# Mutating a nanobody against a bAvd-like domain-containing protein

The starting design was a nanobody (VHH) set against a largely helical surface of a bAvd-like domain-containing protein from the Parcubacteria group. All structures and all judgments of binding here came from prediction, not from measurement.

Target sequence: MWHGYRNDFPKSSRYTLGDKIDSTFIHILECLFIASYQSKTEKLPMIRVAVRKTDVLKFFLRVAWELRALDNRKYALLSEKTDELGRMIGGWKKGLESKTPAR

Starting nanobody: QVQLVESGGGLVQPGGSLRLSCAASGFTFRDHIMSWVRQAPGEGFEWVSSIFQNGITFDGDSAKGRFTTSRDDAKNTLYLQMSNLQPEDTGVYYCATFRFDRHYEPEVSWGQGTQVTVSS

The two are predicted to dock like this:
Amino acid sequence: MWHGYRNDFPKSSRYTLGDKIDSTFIHILECLFIASYQSKTEKLPMIRVAVRKTDVLKFFLRVAWELRALDNRKYALLSEKTDELGRMIGGWKKGLESKTPAR
Amino acid sequence: QVQLVESGGGLVQPGGSLRLSCAASGFTFRDHIMSWVRQAPGEGFEWVSSIFQNGITFDGDSAKGRFTTSRDDAKNTLYLQMSNLQPEDTGVYYCATFRFDRHYEPEVSWGQGTQVTVSS
């Protein structure tokens, strides 16, 4: 219902969604940086979290665009970078899974 | 070789301000996401902020409203402007970057960190 409205969206709701986008993105980078220092068996759980957070971020970006909190240009740019990040994380995960038994 | 050198830390009173710098070399700075990460004594790492190649910033909860992250690609330098500092902001502040190699294996580079101490 409220997802279809444009400029009538309350400021508090925009701040909340923006905060979720910020925290989700920071959490993805945090997971990746921490995982780089962990043992192989400890890396995969963190990387799986990062993969799921990337999907959540794509969802929040789409919602922000539908609510007109992101213009088309910003949405396209952020979506492209998020997809690129997701492909790289997926490649890393795949490489680790082929060398390490699943936990 | 990749080098990240933080500077600008020091002792400051509560409510004070500091500007941290991170000089980068050994990679194409403008093509990388840059981050500020801090570690309080006896604590794990806390993500302060990240800045993309296009200048878009993502702030952690501790940074919102008080810290501003910026980059100068011409000088290969990352900045963190900190204001209204509190004792809880005490820690070592690291500049970090993230790269993927040809095999999609990540390489994280960290600086040595710069100490920020906030005490009365």
């Amino acid at each position: 219902m409220w997802h279809g409205y444009r400029n009538d969206f309350p400021k508090s709701s925009r701040y909340t969604l923006g905060d979720k986008i910020d925290s989700t993105f920071i959490h993805i980078l945090e997971c990746l940086f921490i995982a780089s220092y962990q043992s192989k068996t400890e890396k995969l759980p963190m990387i799986r979290v990062a993969v799921r957070k990337t999907d959540v971020l794509k969802f929040f970006l789409r919602v922000a665009w539908e609510l007109r909190a992101l213009d088309n240009r910003k949405y396209a740019l952020l979506s492209e970078k998020t997809d690129e990040l997701g492909r790289m994380i997926g490649g890393w995960k795949k490489g680790l899974e082929s060398k390490t038994p699943a936990r | 070789q990749v080098q990240l050198v933080e500077s600008g830390g020091g002792l400051v009173q509560p409510g004070g301000s500091l500007r941290l710098s991170c000089a980068a070399s050994g990679f194409t700075f403008r093509d990388h996401i840059m981050s500020w990460v801090r570690q309080a004594p006896g604590e794990g790492f806390e993500w302060v902020s990240s800045i993309f190649q296009n200048g878009i910033t993502f702030d952690g909860d501790s940074a919102k409203g008080r810290f501003t992250t910026s980059r100068d690609d011409a000088k290969n330098t990352l900045y963190l402007q900190m204001s209204n500092l509190q004792p809880e902001d005490t820690g070592v502040y690291y500049c970090a970057t993230f790269r993927f190699d040809r095999h999609y294996e990540p390489e994280v580079s960290w600086g040595q960190g710069t100490q920020v101490t906030v005490s009365s």

Residues are numbered sequentially along each chain, not by an antibody scheme, and mutations always refer to the binder.

In CDR2, Phe52, Asn54, Ile56 and Phe58 covered target Asp22, Phe25, Ile26, Leu77, Leu78 and Lys81. CDR3 reached from target Leu32 and Phe33 to Met88, Gly91 and Trp92, and its Glu105 formed a salt bridge with target Lys99. Framework residues Trp47 and Trp110 both lay against target Phe33, while Lys64 paired with target Asp19 and Asp22. Each variant was compared with its parent, the best design up to that point.

## 1. Asn54Phe

Asn54 in CDR2 rested against target Leu77. With phenylalanine there, predicted affinity was essentially unchanged, and the parent was kept. The ring met the same leucine, so a larger hydrophobic group apparently had little to add.

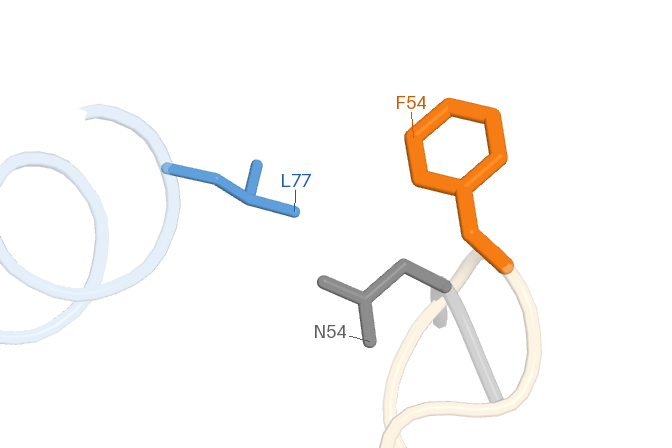
Asn54Phe beside target Leu77, with the old side chain gray, the new one orange and the target blue. Only one of the repeated predictions is pictured each time, with dashes for its possible hydrogen bonds; the text follows the consensus of the predictions, so the two can differ.

## 2. Phe58Gly

Phe58 in CDR2 lay across target Asp22, Phe25 and Ile26. Predicted affinity fell sharply with glycine, and the nanobody could no longer be placed reliably. Removing the side chain probably left a hydrophobic patch uncovered and may also have loosened the backbone.

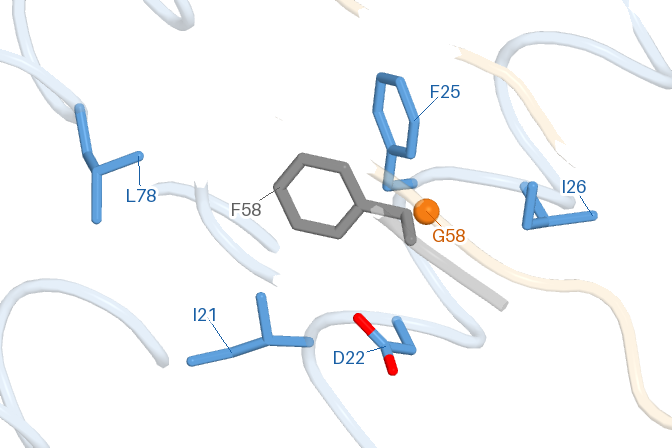
Phe58Gly with target Asp22, Phe25, Ile26 and Leu78.

## 3. Phe98Leu + Arg99Ser

In CDR3, Phe98 touched target Leu32 and Phe33, while Arg99 had no lasting partner. The pair was predicted to be tolerated, without displacing the parent. Leu98 kept target Leu32 but lost Phe33, and binder Tyr104 gained target Trp92. Neither the ring nor the positive charge seemed essential.

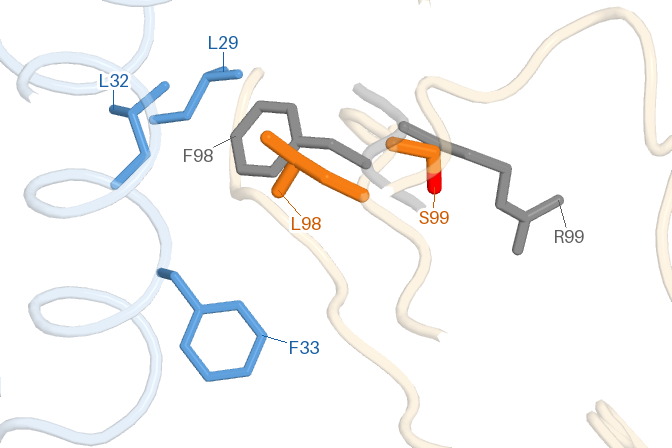
Phe98Leu + Arg99Ser near target Leu29, Leu32 and Phe33.

## 4. Phe58Tyr + Tyr104Ile

Phe58 contacted target Asp22, Phe25 and Ile26, and Tyr104 in CDR3 covered target Met88 and Gly91. The calculation disfavored the variant and gave no dependable pose. Burying a hydroxyl at 58 or losing the flat ring at 104 could have been responsible.

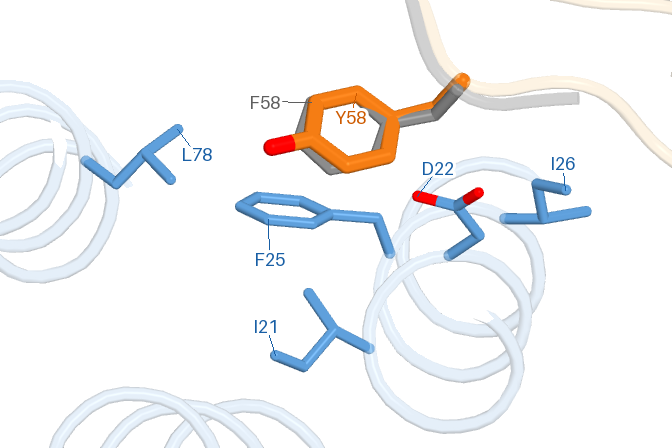
Phe58Tyr among target Asp22, Phe25, Ile26 and Leu78.

## 5. Asn54Gly + Phe58Leu

Two CDR2 residues were made smaller: Asn54, next to target Leu77, and Phe58, over target Asp22, Phe25 and Ile26. Predicted affinity rose, and this variant became the parent.

Leu58 kept the ring's partners and added target Leu78, while the Gly54 backbone hydrogen-bonded to target Arg73. Binder Phe52 and Ile56 both gained target Leu77, although the salt bridge to target Lys99 was lost. The smaller residues may have let CDR2 settle closer, but their contributions were not separated.

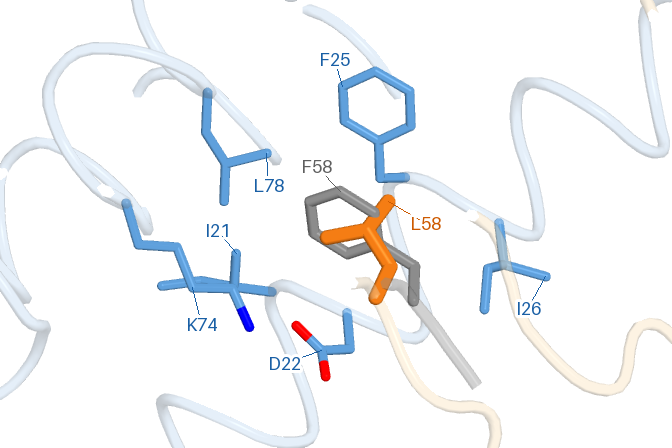
Phe58Leu with target Asp22, Phe25, Ile26 and Leu78.

## 6. Gly54Gln + Asp59His + His103Phe

Gly54 made the backbone bond to target Arg73. Asp59 in CDR2 only grazed target Asp22 and Ile26, as His103 in CDR3 did target Trp92. The combination was computed to be unfavorable.

Gln54 lost the bond and merely brushed target Lys81, His59 stayed peripheral, and Phe103 found no steady partner. A backbone hydrogen bond from binder Thr57 to target Lys74 also disappeared, suggesting that CDR2 had been unseated.

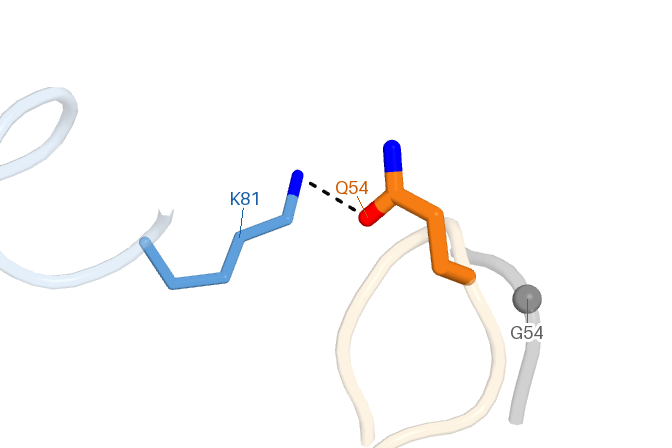
Gly54Gln near target Lys81, with the parent laid onto the variant's pose.

## 7. Phe100Ala

Phe100 in CDR3 sat against target Leu85 and Met88. Trimming it to alanine decreased predicted affinity. Ala100 reached only Met88, and some CDR2 contacts were lost too. A methyl group was probably too small to cover this nonpolar surface.

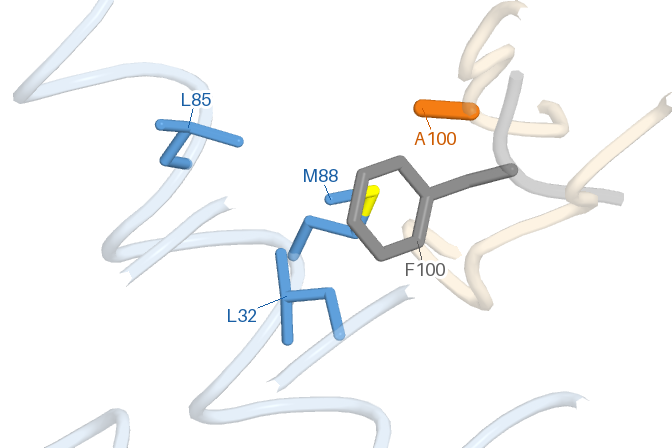
Phe100Ala facing target Leu32, Leu85 and Met88.

## 8. Ile56Gln

Ile56 in CDR2 nestled against target Arg73, Lys74 and Leu77. Glutamine was predicted to be severely damaging, and no reliable complex emerged. Arginine and lysine have nonpolar stems beneath their charged tips, which likely suited a compact, branched neighbor better than a long, flexible amide.

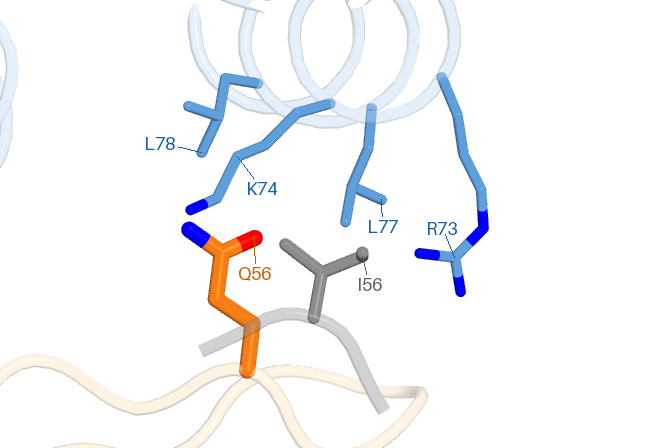
Ile56Gln beside target Arg73, Lys74, Leu77 and Leu78.

## 9. Phe52Tyr + Phe100Leu

Phe52 in CDR2 lay among target Phe25, Leu77, Leu78 and Lys81, and Phe100 met target Leu85 and Met88. Predicted affinity fell steeply, leaving the pose uncertain. A hydroxyl in hydrophobic surroundings at 52 and reduced coverage at 100 were both plausible causes.

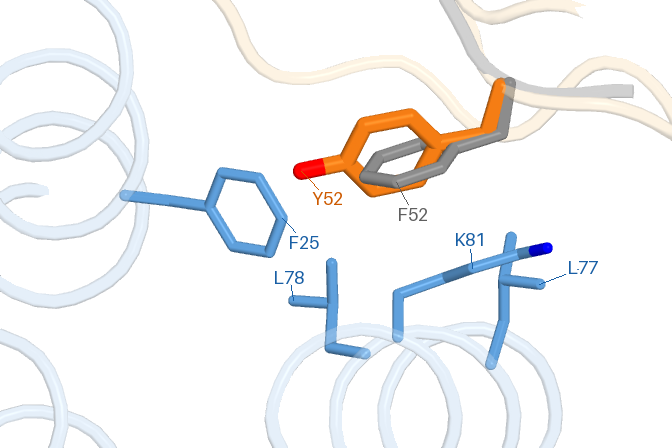
Phe52Tyr laid onto the parent's pose, with target Phe25, Leu77, Leu78 and Lys81.

## 10. Gly54Glu + Leu58Ile + Phe98Trp

Gly54 bonded to target Arg73, Leu58 spanned target Asp22, Phe25, Ile26 and Leu78, and Phe98 touched target Leu32 and Phe33. This set was disfavored by the calculation.

Trp98 added target Leu29, but Glu54 lost the backbone bond and Ile58 no longer reached Leu78. Binder Thr57 again lost its bond to target Lys74. A poorer CDR2 fit seemed to outweigh the gains elsewhere.

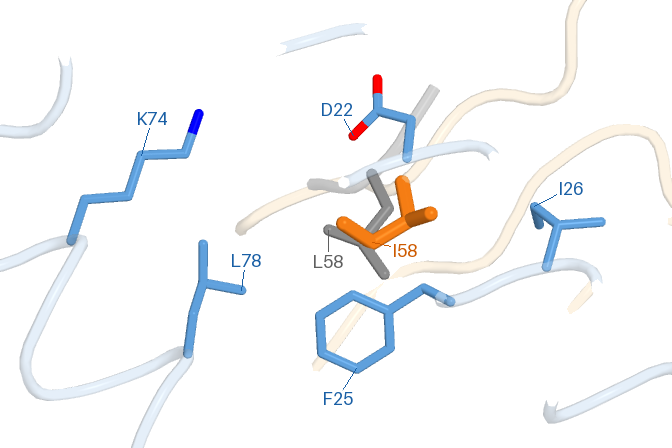
Leu58Ile with target Asp22, Phe25, Ile26 and Leu78.

## 11. Thr28Ala + Gln53Glu + Pro106Phe

Thr28 in CDR1 made no persistent contact, Gln53 in CDR2 skimmed target Leu77 and Lys81, and Pro106 in CDR3 leaned on target Trp92. The variant was computed to be favorable, and all three mutations were carried forward.

Glu53 formed a salt bridge with target Lys81. Phe106 kept target Trp92 and extended to Leu32, Phe33 and Ser36, while Ala28 remained uninvolved. Both the charge pair and the broader packing could have helped, though neither was tested alone.

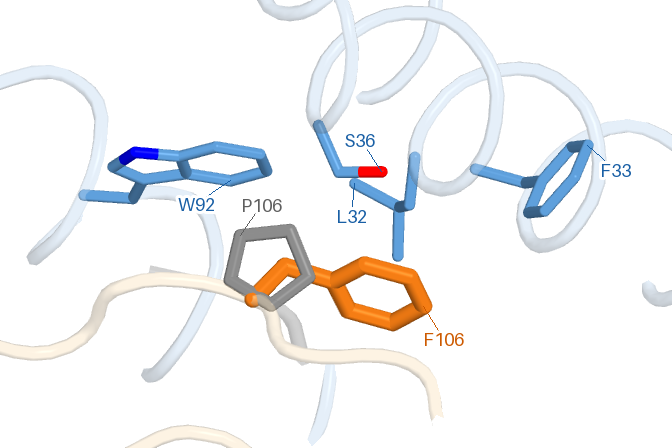
Pro106Phe among target Leu32, Phe33, Ser36 and Trp92.

## 12. Ser50Glu + Leu58Phe + Tyr104Lys

Ser50 in CDR2 was just within reach of target Leu29, Leu58 occupied the patch around target Phe25, and Tyr104 covered target Met88 and Gly91. Predicted affinity decreased greatly, with no trustworthy pose. Placing two charges against nonpolar surface was a likely cost, and the larger residue at 58 may have added to it.

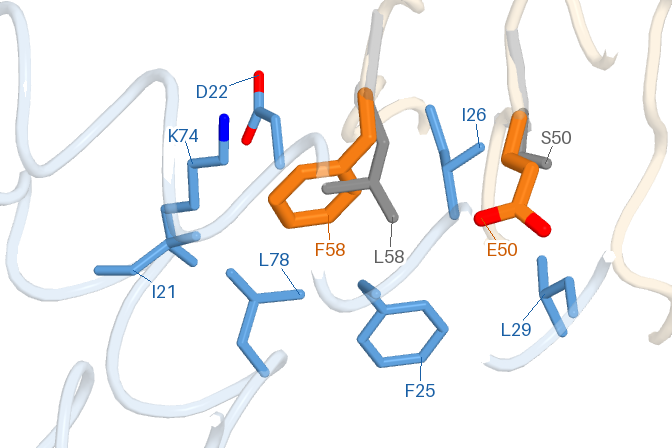
Ser50Glu + Leu58Phe laid onto the parent's pose, near target Phe25, Ile26, Leu29 and Leu78.

## 13. Leu58Phe + Phe106Pro

Starting residues were restored in place of Leu58, which touched target Asp22, Phe25, Ile26 and Leu78, and Phe106, which touched target Leu32, Phe33, Ser36 and Trp92. The double reversion was computed to be unfavorable.

Pro106 retained only Trp92. Phe58 gained target Ile21 but gave up Asp22 and Ile26. This supported the value of Leu58, Phe106 or both, without distinguishing them.

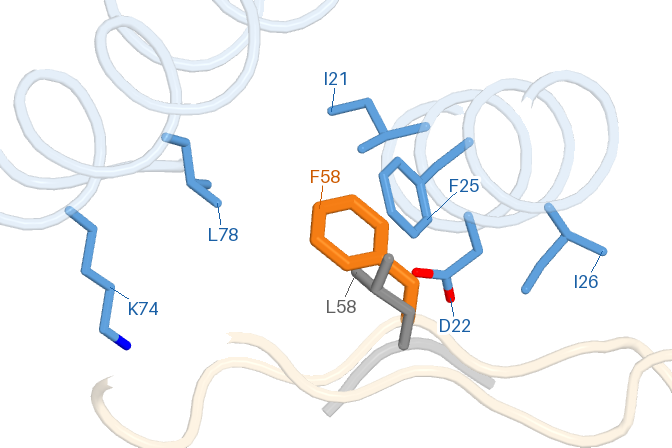
Leu58Phe with target Ile21, Asp22, Phe25, Ile26 and Leu78.

## 14. Asp59Ser

Asp59 made only glancing contact with target Asp22 and Ile26. Predicted affinity increased with serine, and the variant became the parent. Ser59 formed a backbone hydrogen bond with Asp22. Removing a negative charge beside that carboxylate probably eased repulsion. Histidine had also removed the charge in variant 6, but it was bulkier and came with other mutations.

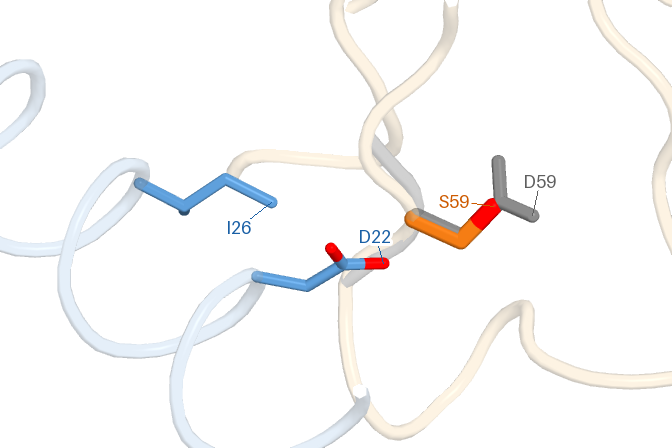
Asp59Ser next to target Asp22 and Ile26.

## 15. Ile56Gln + Leu58Asn

Amides replaced Ile56, against target Arg73, Lys74 and Leu77, and Leu58, against target Asp22, Phe25, Ile26 and Leu78. The calculation strongly disfavored the pair and could not settle on a pose. Gln56 alone had been similarly costly in an earlier parent, so any further penalty from a polar residue at 58 remained unknown.

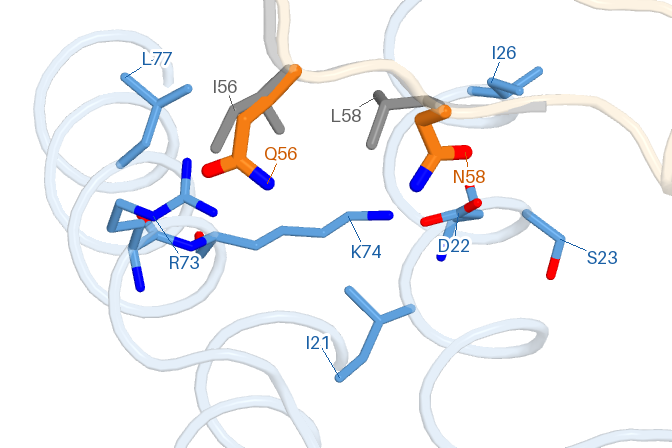
Ile56Gln + Leu58Asn laid onto the parent's pose, with target Asp22, Ile26, Arg73, Lys74 and Leu77.

## 16. Phe100His

In this parent, Phe100 contacted target Leu85, Met88, Ile89 and Trp92. Histidine was predicted to be highly damaging, and the complex had no well-defined arrangement. The setback exceeded that of alanine in an earlier parent, suggesting that polarity in this hydrophobic site mattered beyond the loss of size.

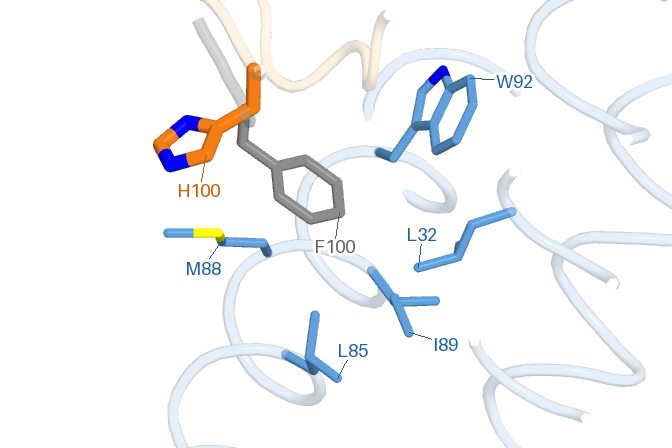
Phe100His facing target Leu85, Met88, Ile89 and Trp92.

## 17. Phe52Leu + Ile56Thr + Tyr104Phe

Phe52 met target Phe25, Leu77, Leu78 and Lys81; Ile56 met target Arg73, Lys74 and Leu77; and Tyr104 met target Met88 and Gly91. Predicted affinity held about level, and the parent stayed.

Leu52 kept only Phe25 and Thr56 only Lys74, whereas Phe104 preserved both partners. Binder Ile33 gained target Phe25 and Lys81, perhaps compensating, but binder Glu53 neared the like charge of target Glu84. The contacts did not fully explain the tolerance. Threonine's isoleucine-like branching may have distinguished it from glutamine.

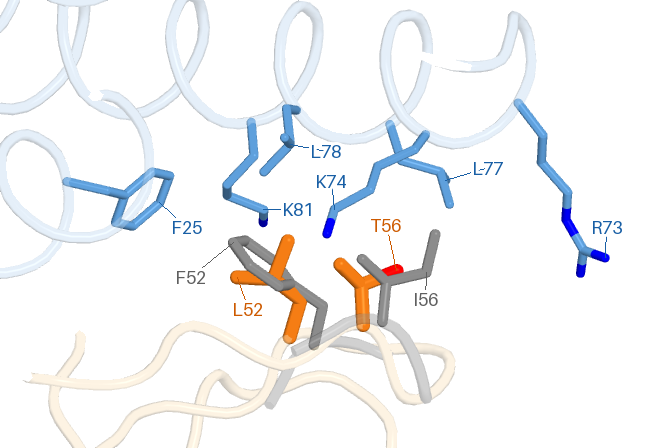
Phe52Leu + Ile56Thr with target Phe25, Arg73, Lys74, Leu77, Leu78 and Lys81.

## 18. Phe100Trp

Phe100, against target Leu85, Met88, Ile89 and Trp92, was enlarged to tryptophan. Predicted affinity fell. Trp100 held only Leu85 and Met88, binder Ala96 and Phe106 lost target Phe33, and binder Trp110 lost its hydrogen bond to target Tyr37. The bigger ring probably displaced the surrounding loop.

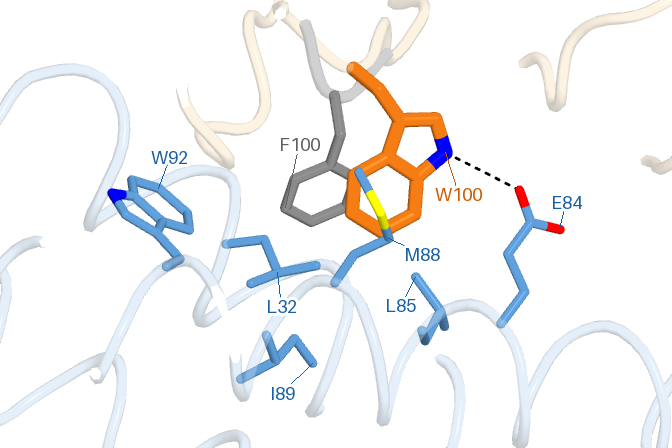
Phe100Trp beside target Leu85, Met88, Ile89 and Trp92.

## The best design and what the target wants

Variant 14 was the best overall, carrying Thr28Ala + Gln53Glu + Asn54Gly + Phe58Leu + Asp59Ser + Pro106Phe. Its predicted affinity was far above that of the starting design, and its interface was modelled with moderate confidence.

Final nanobody: QVQLVESGGGLVQPGGSLRLSCAASGFAFRDHIMSWVRQAPGEGFEWVSSIFEGGITLSGDSAKGRFTTSRDDAKNTLYLQMSNLQPEDTGVYYCATFRFDRHYEFEVSWGQGTQVTVSS

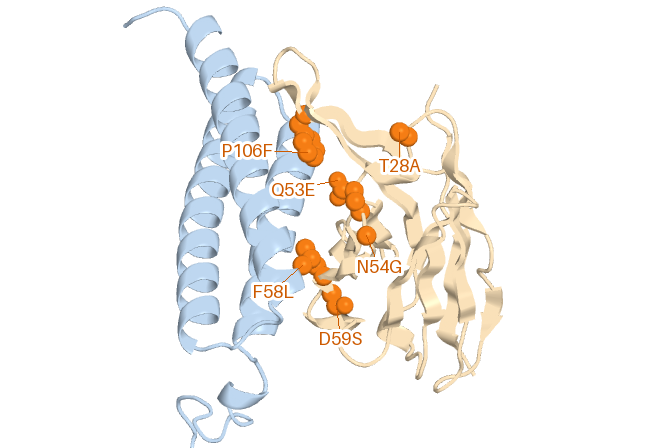
The final complex, with the target pale blue, the binder pale orange and side chains that differ from the start as orange spheres.

The predictions favored closely fitted hydrophobic side chains. The clearest case was binder position 100, facing target Leu85, Met88, Ile89 and Trp92, where phenylalanine was preferred to smaller, larger and more polar residues. In CDR2 they favored a compact, branched residue at 56, and leucine at 58 together with glycine at 54. Phe106, bridging target Phe33 and Trp92, was favored as part of a combination. Framework Trp47 and Trp110 also contacted target Phe33, but were never varied. Leucine at 52 or 98 and phenylalanine at 104 were tolerated in the combinations tried.

Around this core, the predictions favored polar residues compatible with the target's charges. Ser59 beside target Asp22 was the only gain traced to a single mutation. The favored design also paired Glu53 with target Lys81 and kept Lys64 against target Asp19 and Asp22.

The calculations argued against removing the side chain at 58, putting glutamine at 56, keeping aspartate at 59 or replacing Phe100. Less directly, they also argued against giving up Gly54 once CDR2 had settled, and against adding charges or hydroxyls opposite the target's nonpolar surface.